# Fitting an antibody Fv to a TfoX domain

The surface covered by the binder was a patch of helices and loops, rich in charged and polar side chains. It belonged to the TfoX N-terminal domain-containing protein from Bythopirellula, and the sequence used may represent only one domain of that protein.

Target sequence: MFGGVCFMANGNMCVGAWKGSLVVRLARKKHDETQSETHVRPMDITGKVMRGWALVESAGIKSGSVLKSWVHRAAKFAELLPAK

Starting antibody Fv: VH: EVQLQESGPSLVKPSQTLSLTCSVTGDSDTYVERSWIRKFPGNKLEYMGYIDPEGSTEYHPSLKSRISITRDTSKNQYYLQLNSVTTEDTATYYCARGAAGYWGQGTSVTVSS VL: DIVLTQSPATLSVTPGDSVSLSCRASQSIKDYLHWYQQKSHESPRLLIKYATSLMSGIPSRFSGSGSGTDFTLSINSVETEDFGMYFCQQTSSFPPTFGGGTKLEIK

Modelled complex:
Amino acid sequence: MFGGVCFMANGNMCVGAWKGSLVVRLARKKHDETQSETHVRPMDITGKVMRGWALVESAGIKSGSVLKSWVHRAAKFAELLPAK
Amino acid sequence: EVQLQESGPSLVKPSQTLSLTCSVTGDSDTYVERSWIRKFPGNKLEYMGYIDPEGSTEYHPSLKSRISITRDTSKNQYYLQLNSVTTEDTATYYCARGAAGYWGQGTSVTVSS
Amino acid sequence: DIVLTQSPATLSVTPGDSVSLSCRASQSIKDYLHWYQQKSHESPRLLIKYATSLMSGIPSRFSGSGSGTDFTLSINSVETEDFGMYFCQQTSSFPPTFGGGTKLEIK
Repeated sequence: MFGGVCFMANGNMCVGAWKGSLVVRLARKKHDETQSETHVRPMDITGKVMRGWALVESAGIKSGSVLKSWVHRAAKFAELLPAK
Repeated sequence: EVQLQESGPSLVKPSQTLSLTCSVTGDSDTYVERSWIRKFPGNKLEYMGYIDPEGSTEYHPSLKSRISITRDTSKNQYYLQLNSVTTEDTATYYCARGAAGYWGQGTSVTVSS
Repeated sequence: DIVLTQSPATLSVTPGDSVSLSCRASQSIKDYLHWYQQKSHESPRLLIKYATSLMSGIPSRFSGSGSGTDFTLSINSVETEDFGMYFCQQTSSFPPTFGGGTKLEIK
């Protein structure tokens, strides 16, 4: 667990909050592309980079529209995962 | 895989407008910021500005009066317009995904009479 | 604008040597420092994000360190494919700015 609030889709983690940042889970193949986005950090709170996961800093979430976009991307990916 | 490719004229006359296109292929993602960066002769890099997913832009202060970054999301294309060019705008122009990430191939532009 | 100063301007080395490239910022940028490699006739390639985070597909001989104003890119045992230009970039303040580059060349 990340020690914060998280939202699940079909039993898979979709988005969460951690120390003012948004935690999102996206496709592993998209990892480097996601990391190219401004205000996006590697998710490494476990001691190593978790591919497919990202931390979006609060500065990168300027509006509710931007937040909805991140949540939509994460939810769309979570729908492709086997239910748990 | 995402690919970015710049296109446009390689030669522009002083005082004209430089217009470049960034075509994105591989993975169409309309939720990411797109930026333009240029590399001057002598290896100096300059971040020109970006357009975000909502269509909002932010430009380098030195270019603010003559730059425009736009997009056509239906074509997955992003555009740079730089008005009133001078020989000092001679550079290789790159489009990029985000501020630190994937860069296009680059296109060389010479401003000369 | 935040100025990034890279040194040395040129490093001439033999494959197998270990090297360090310096990037210094005119004010604190915390860890908002990124390293790029650009080989001849290629576009820049992101090596390290946020001072220390190695991007996927980058060999483990590359590493980054530093925070605040002083940053280092290290290459342990340089290989022939490593020759080219190296740029640092800050994203702490808009506009993002780049260092002047370090050329890594064969001795």

Residues are numbered sequentially along VH, VL and the target, without a standard antibody scheme. All structures and outcomes were computed predictions, untested by experiment. Each round mutated the best design so far, called the reference. The first reference, the starting Fv, had no reliable placement on the target.

## Round 1

With VH Arg97 to Gly, VH Gly101 to Glu and VL Tyr32 to Phe, the complex was predicted to be less stable. The mutations made CDR-H3 more negative and took a hydroxyl from CDR-L1. Neither design docked convincingly, so contacts could not explain the decline, and the reference stood.

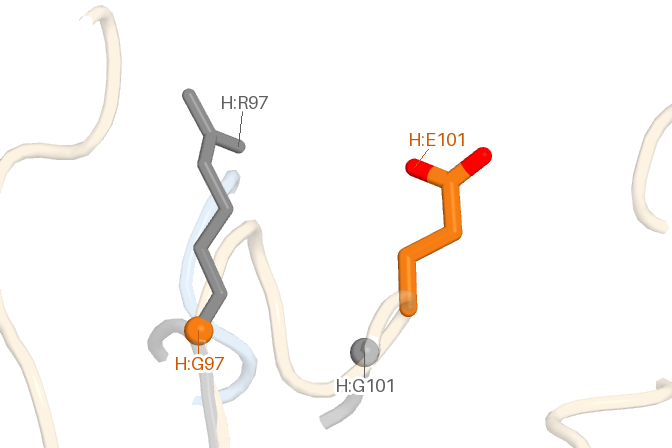
VH Arg97 to Gly and Gly101 to Glu, with the old binder overlaid on the new pose (old side chains gray, new ones orange, target residues blue, though none is near enough to appear here). Throughout, dashed lines are the polar contacts of just the one model drawn; a bond that most other predictions lack is treated as absent in the text.

## Round 2

When VL Lys49 to Tyr and VL Met55 to Phe were made, predicted recognition deteriorated. Two flexible side chains, in the framework and CDR-L2 respectively, became aromatic. The Fv still found no definite position, and both mutations were dropped.

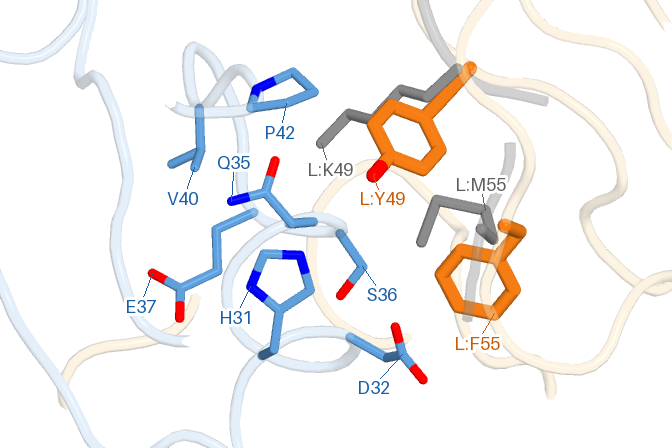
VL Lys49 to Tyr and Met55 to Phe, with target Asp32, Gln35 and Pro42.

## Round 3

What VH Tyr50 to Asn, VH Arg97 to Lys and VL Tyr32 to Leu produced was weaker predicted binding. CDR-H2 and CDR-L1 each lost a ring, while CDR-H3 kept its positive charge. No dependable interface was available to show which mattered, and none was kept.

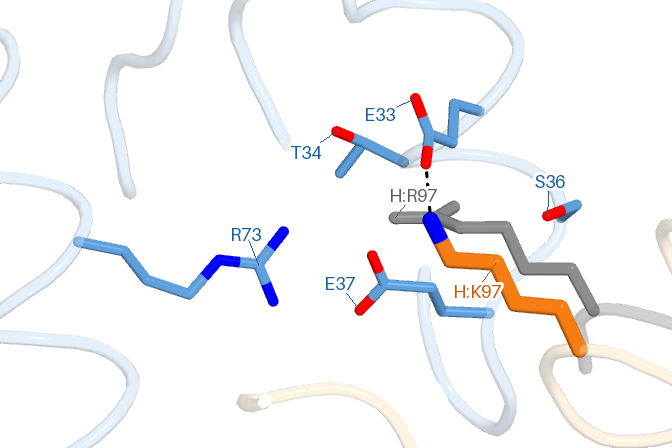
VH Arg97 to Lys, with target Glu33, Glu37 and Arg73.

## Round 4

Once the binder acquired VH Asp29 to Arg and VL Met55 to Asp, the modelled complex was less stable. Reversing a charge in CDR-H1 and adding one in CDR-L2 left the placement uncertain, so the starting design remained the reference.

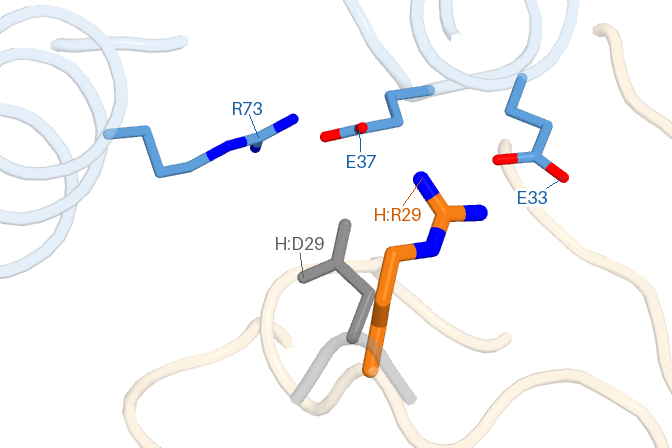
VH Asp29 to Arg, with target Glu33, Glu37 and Arg73.

## Round 5

When VL Lys49 to Tyr was made alone, recognition was predicted to worsen. Exchanging this framework charge for a ring was not enough to settle the Fv on the target, and the mutation was set aside.

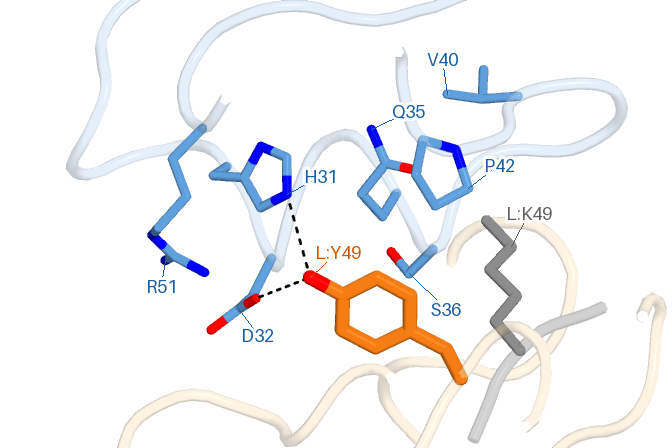
VL Lys49 to Tyr, with target Asp32, Gln35 and Pro42.

## Round 6

Together, VH Ala99 to Phe, VL Lys49 to Tyr and VL Ser53 to Asn produced tighter predicted binding, and a defined interface emerged. In CDR-H3, VH Phe99 lay against target Ser36 and Glu37, with a backbone-to-backbone hydrogen bond to that serine. VL Tyr49 hydrogen-bonded to target Asp32 and rested against target Asp32, Gln35 and Pro42. VL Asn53, in CDR-L2, only grazed target Pro42 and Val49.

Tyrosine suits such a polar patch because it offers both a broad face and a hydrogen bond donor. Having failed alone, however, it apparently needed support. All three mutations entered the reference.

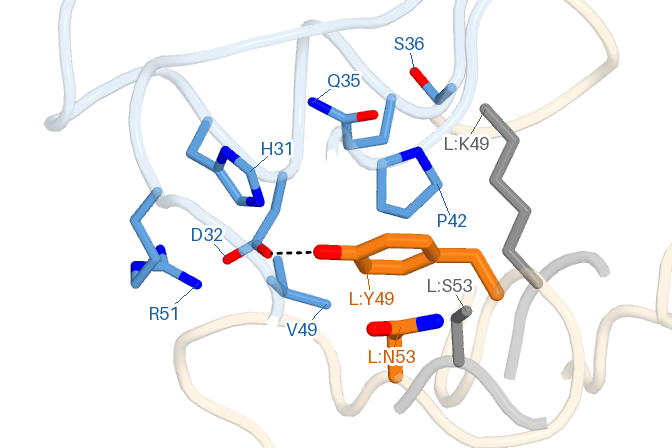
VL Lys49 to Tyr and Ser53 to Asn, with target Asp32, Gln35, Pro42 and Val49.

## Round 7

With VH Asp29 to Lys, VH Tyr102 to Arg and VL Asp31 to Gly, the predicted complex was far less stable. VL Asp31 had formed a salt bridge with target Arg41, which glycine cannot do. VH Tyr102 had leaned on target Glu33, and VH Asp29 had brushed target Arg73, where lysine might be repelled. Any of these changes could explain why the pose became uncertain. The reference stood.

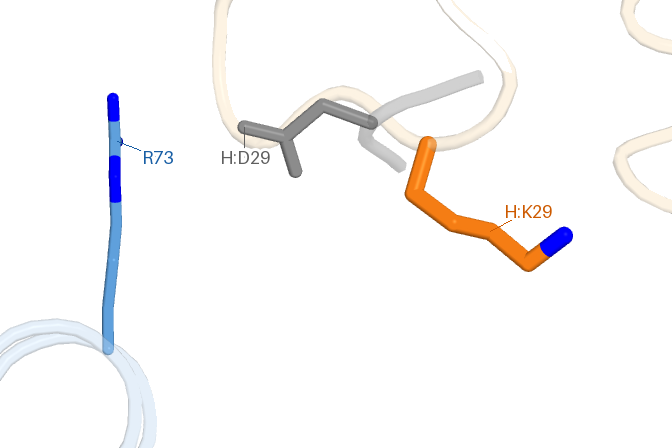
VH Asp29 to Lys, overlaid on the earlier pose, with target Arg73.

## Round 8

When VH Phe99 to Ala was made, predicted recognition deteriorated and the defined pose disappeared. This reversion isolated the contribution of phenylalanine. Alanine can form the same backbone hydrogen bond, so the ring's contact with target Ser36 and Glu37 was probably what held the loop in place. VH Phe99 stayed.

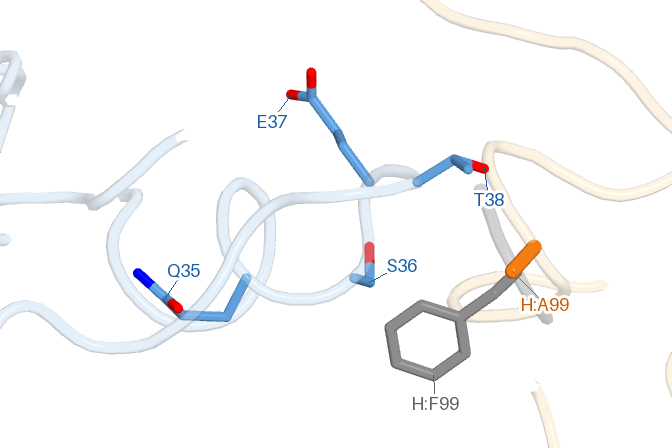
VH Phe99 to Ala, with target Gln35, Ser36, Glu37 and Thr38.

## Round 9

What VH Glu33 to Leu, VH Phe99 to Tyr and VL Ser56 to Lys produced was much weaker predicted binding, with no settled pose. In CDR-H1, VH Glu33 had hydrogen-bonded to the backbone of target Thr38, a role closed to a leucine side chain. The added hydroxyl may have fitted poorly near target Ser36, and lysine may have disturbed the backbone bond from VL Ser56 to target Asp32. The effects could not be separated, and all three mutations were discarded.

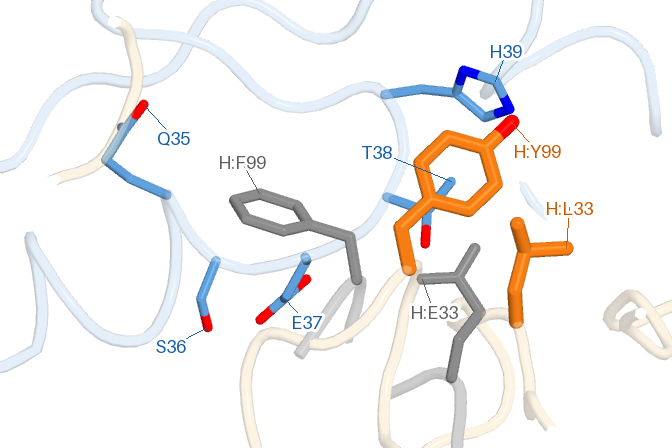
VH Phe99 to Tyr and Glu33 to Leu, with target Ser36, Glu37 and Thr38.

## Round 10

Once the binder acquired VH Glu54 to Lys and VH Gly98 to Lys, the modelled complex was much less stable and lost its clear orientation. In CDR-H2, VH Glu54 had hydrogen-bonded to target Ser65 and the backbone of target Val66, and lysine cannot replace it as an acceptor. VH Gly98 had skimmed target Ser36 through Thr38, perhaps with little room for a long side chain. Neither mutation was kept.

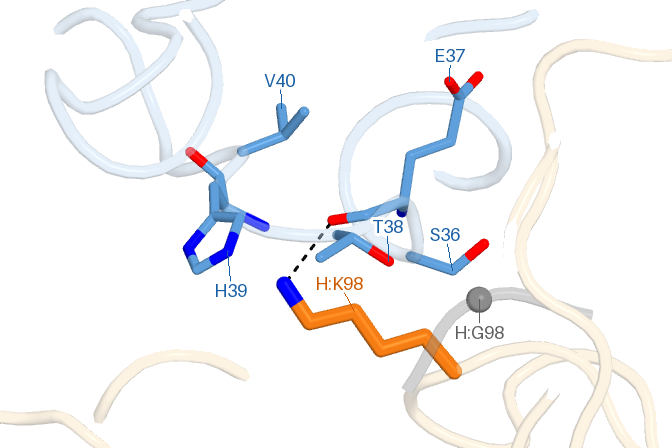
VH Gly98 to Lys, with target Ser36 through Val40.

## Round 11

When VH Tyr50 to Ser, VH Arg97 to His and VL Tyr32 to His were made, predicted recognition deteriorated sharply, leaving no trustworthy pose. Despite lying near target Arg73, VH Arg97 had formed salt bridges with target Glu33 and Glu37. Histidine, shorter and usually neutral, would replace it poorly. VL Tyr32 had hydrogen-bonded to target Glu57, whereas VH Tyr50 had lacked a consistent contact and seemed the least likely cause. The reference was unchanged.

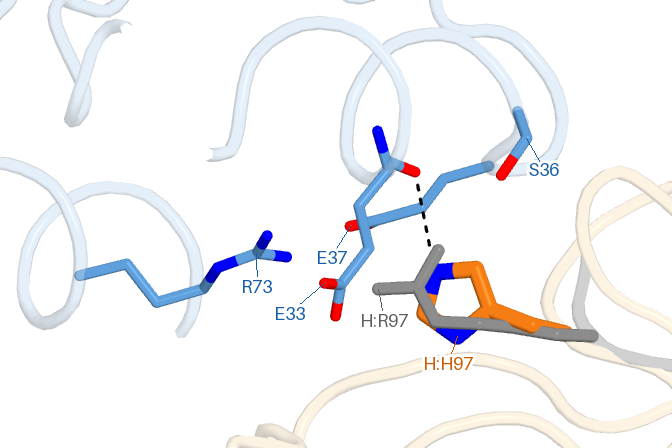
VH Arg97 to His, with target Glu33, Glu37 and Arg73.

## Round 12

In CDR-L2, VL Met55 to Phe and VL Ser56 to Asn produced tighter predicted binding. Methionine had touched only target Asp32, but the ring also reached target Glu33. Asparagine preserved the backbone hydrogen bond to target Asp32 and added packing there.

Around target Glu33, VH Tyr102 gained a hydrogen bond and an unfavorable approach by VH Asp27 disappeared, although the salt bridge from VH Arg97 was lost. Fuller coverage of the acidic pair plausibly outweighed that cost. Both mutations were carried forward.

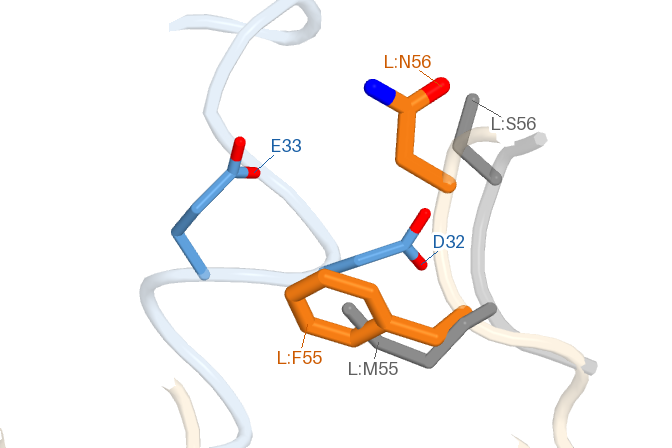
VL Ser56 to Asn and Met55 to Phe, with target Asp32 and Glu33.

## Round 13

With VH Gly98 to Val, VL Tyr49 to Ser and VL Tyr50 to Phe, the complex was predicted to be far less stable, and its geometry became uncertain. Serine removed the ring covering target Asp32, Gln35 and Pro42. Phenylalanine lacked the hydroxyl that had presumably bonded VL Tyr50 to the backbone of target Val40. Valine, like lysine earlier, may have crowded CDR-H3. All were rejected.

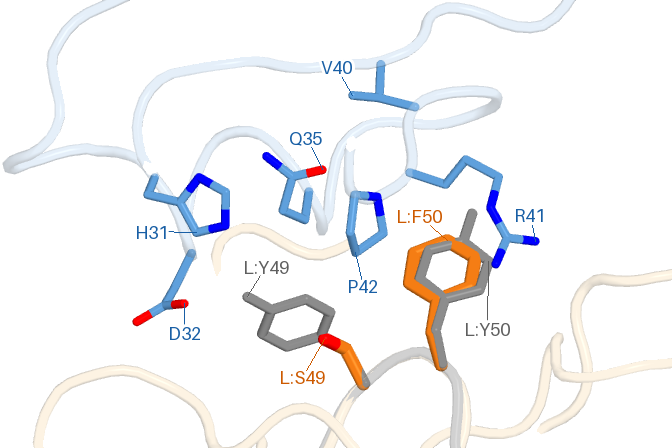
VL Tyr50 to Phe and Tyr49 to Ser, overlaid on the earlier pose, with target Asp32, Gln35, Val40 and Pro42.

## Round 14

When VH Asp52 to Asn and VH Ala100 to Gly were made, predicted recognition improved greatly. Direct contacts explained little. VH Asn52 just reached target Val66, where aspartate had made no lasting contact, and VH Gly100 grazed target Ser36 as alanine had.

Elsewhere, VH Asp27 gained a salt bridge with target Lys30, while VH Tyr31 gained packing against target Ser69 and a backbone hydrogen bond to target Arg73. VH Arg97 lost its bond to the backbone of target Glu33 and its packing against target Glu37. Removing a charge from CDR-H2 and a methyl from CDR-H3 may have let VH seat differently. The pair joined the reference.

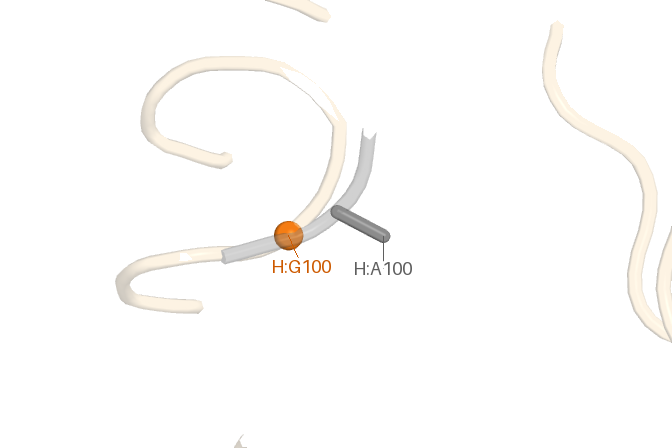
VH Ala100 to Gly, with no target residue near enough to be drawn.

## Round 15

What VH Val32 to Pro, VL Tyr49 to Asn and VL Phe55 to Tyr produced was far weaker predicted binding. VL Asn49 lost tyrosine's hold on target Asp32 and scarcely reached target Gln35. VL Tyr55 bonded to the backbone of target Asp32 but gave up target Glu33. Proline lost valine's faint contacts and may have distorted CDR-H1, since VH Tyr31 left target Ser69 and VH Asp29 approached the like charge of target Glu33. The reference stood.

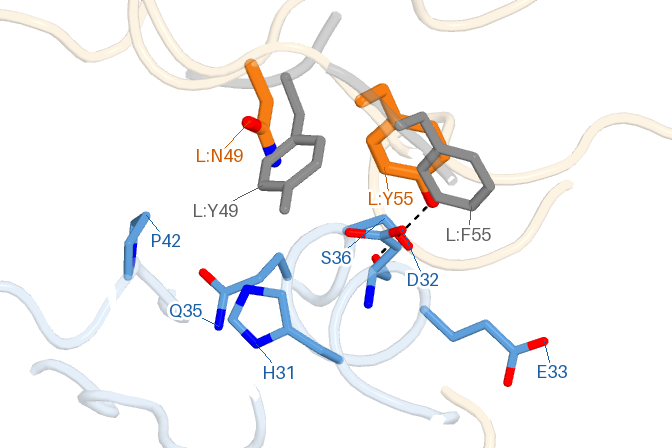
VL Phe55 to Tyr and Tyr49 to Asn, with target Asp32, Glu33 and Gln35.

## Round 16

Once the binder acquired VL Tyr50 to Thr, the modelled complex was more stable. This CDR-L2 tyrosine had covered target Val40, Arg41 and Pro42 and bonded to the valine's backbone. Threonine touched only the proline.

In exchange, VL Tyr32 gained a hydrogen bond to target Arg41, and VH Arg97 and Phe99 settled against target Glu37, with the phenylalanine leaving target Gln35. The smaller residue probably helped by making room for other contacts, and it was retained.

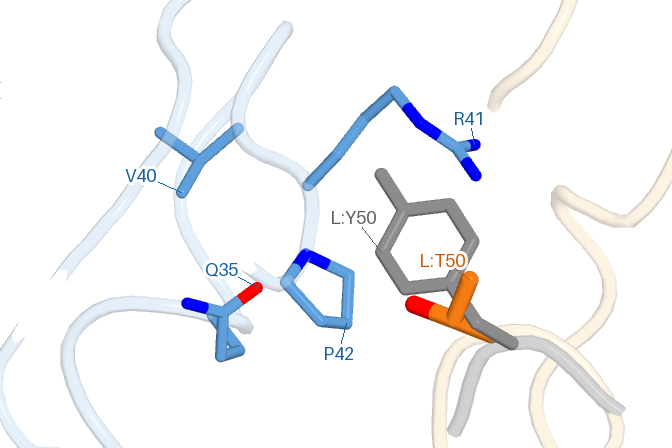
VL Tyr50 to Thr, with target Gln35, Val40, Arg41 and Pro42.

## Round 17

When VL Tyr49 to Gly and VL Leu54 to Val were made, predicted recognition worsened greatly. Neither new residue kept a consistent target contact. Leucine had only brushed target Asp32, so losing tyrosine's hydrogen bond and packing was the likelier cause. The disturbance reached VH, whose Tyr31 left target Ser69, Tyr50 left target Thr38, and Glu54 lost its bond to target Ser65. Both mutations were dropped.

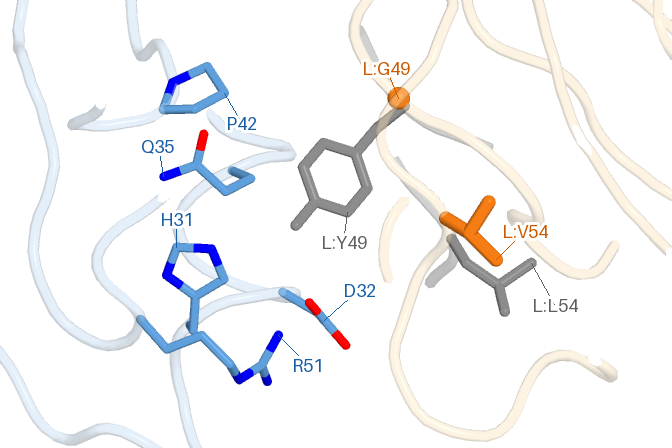
VL Tyr49 to Gly and Leu54 to Val, with target Asp32, Gln35 and Pro42.

## Round 18

Together, VH Tyr31 to Trp, VL Thr50 to Phe and VL Phe55 to His produced weaker predicted binding. Tryptophan held target Arg73 but lost target Ser69 and His72. VL Phe50 added contact with target Arg41, and VL His55 still covered target Asp32 and Glu33.

VH Glu54 lost its bond to target Ser65, and VH Arg97 and Phe99 no longer lay against target Glu37. This partly reversed round 16, suggesting again that a ring at VL position 50 hindered packing elsewhere. None of the mutations was kept.

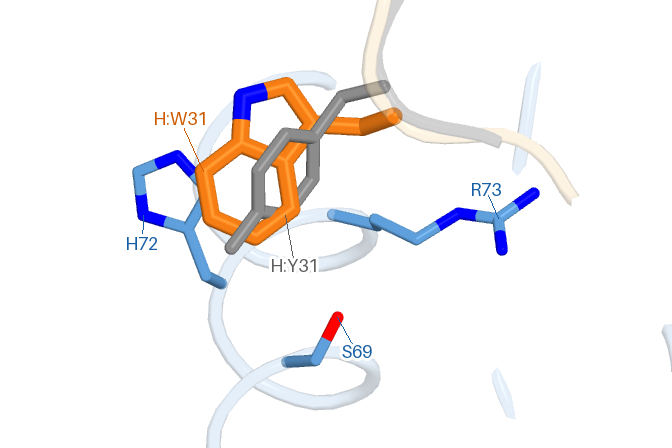
VH Tyr31 to Trp, with target Ser69, His72 and Arg73.

## What the target wants from a binder

The best design came from round 16. It had a confidently modelled interface and was predicted to bind far better than the start. It carried Asn52, Phe99 and Gly100 in VH, and Tyr49, Thr50, Asn53, Phe55 and Asn56 in VL.

Final design: VH: EVQLQESGPSLVKPSQTLSLTCSVTGDSDTYVERSWIRKFPGNKLEYMGYINPEGSTEYHPSLKSRISITRDTSKNQYYLQLNSVTTEDTATYYCARGFGGYWGQGTSVTVSS VL: DIVLTQSPATLSVTPGDSVSLSCRASQSIKDYLHWYQQKSHESPRLLIYTATNLFNGIPSRFSGSGSGTDFTLSINSVETEDFGMYFCQQTSSFPPTFGGGTKLEIK

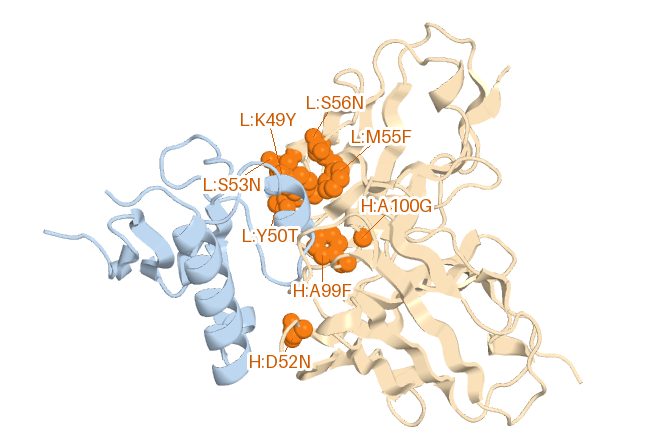
The final complex, with the target pale blue, the binder pale orange and side chains that differ from the start as orange spheres.

The predictions favored aromatic side chains along target Asp32 through Glu37. VH Phe99 had the most direct support, from its reversion. VL Tyr49 and VH Tyr102 combined packing with hydrogen bonds to target acids, while VL Phe55 and the polar VL Asn56 extended the coverage.

Around these rings, the favored design matched charges: VH Arg97 with target Glu37, VH Asp27 with target Lys30, and VL Asp31 with target Arg41. VH Glu33 and Glu54 supplied hydrogen bond acceptors for target Thr38 and Ser65, respectively. VL Tyr32 bonded to target Arg41 and Glu57, and VH Tyr31 covered target Ser69, His72 and Arg73. The predictions also preferred a small threonine at VL position 50, and neutral VH Asn52 paired with VH Gly100.

They disfavored removing the ring of VH Phe99. Shrinking VL Tyr49, enlarging VH Gly98 and replacing the charged contact residues also looked best avoided, although those changes were tested only alongside others.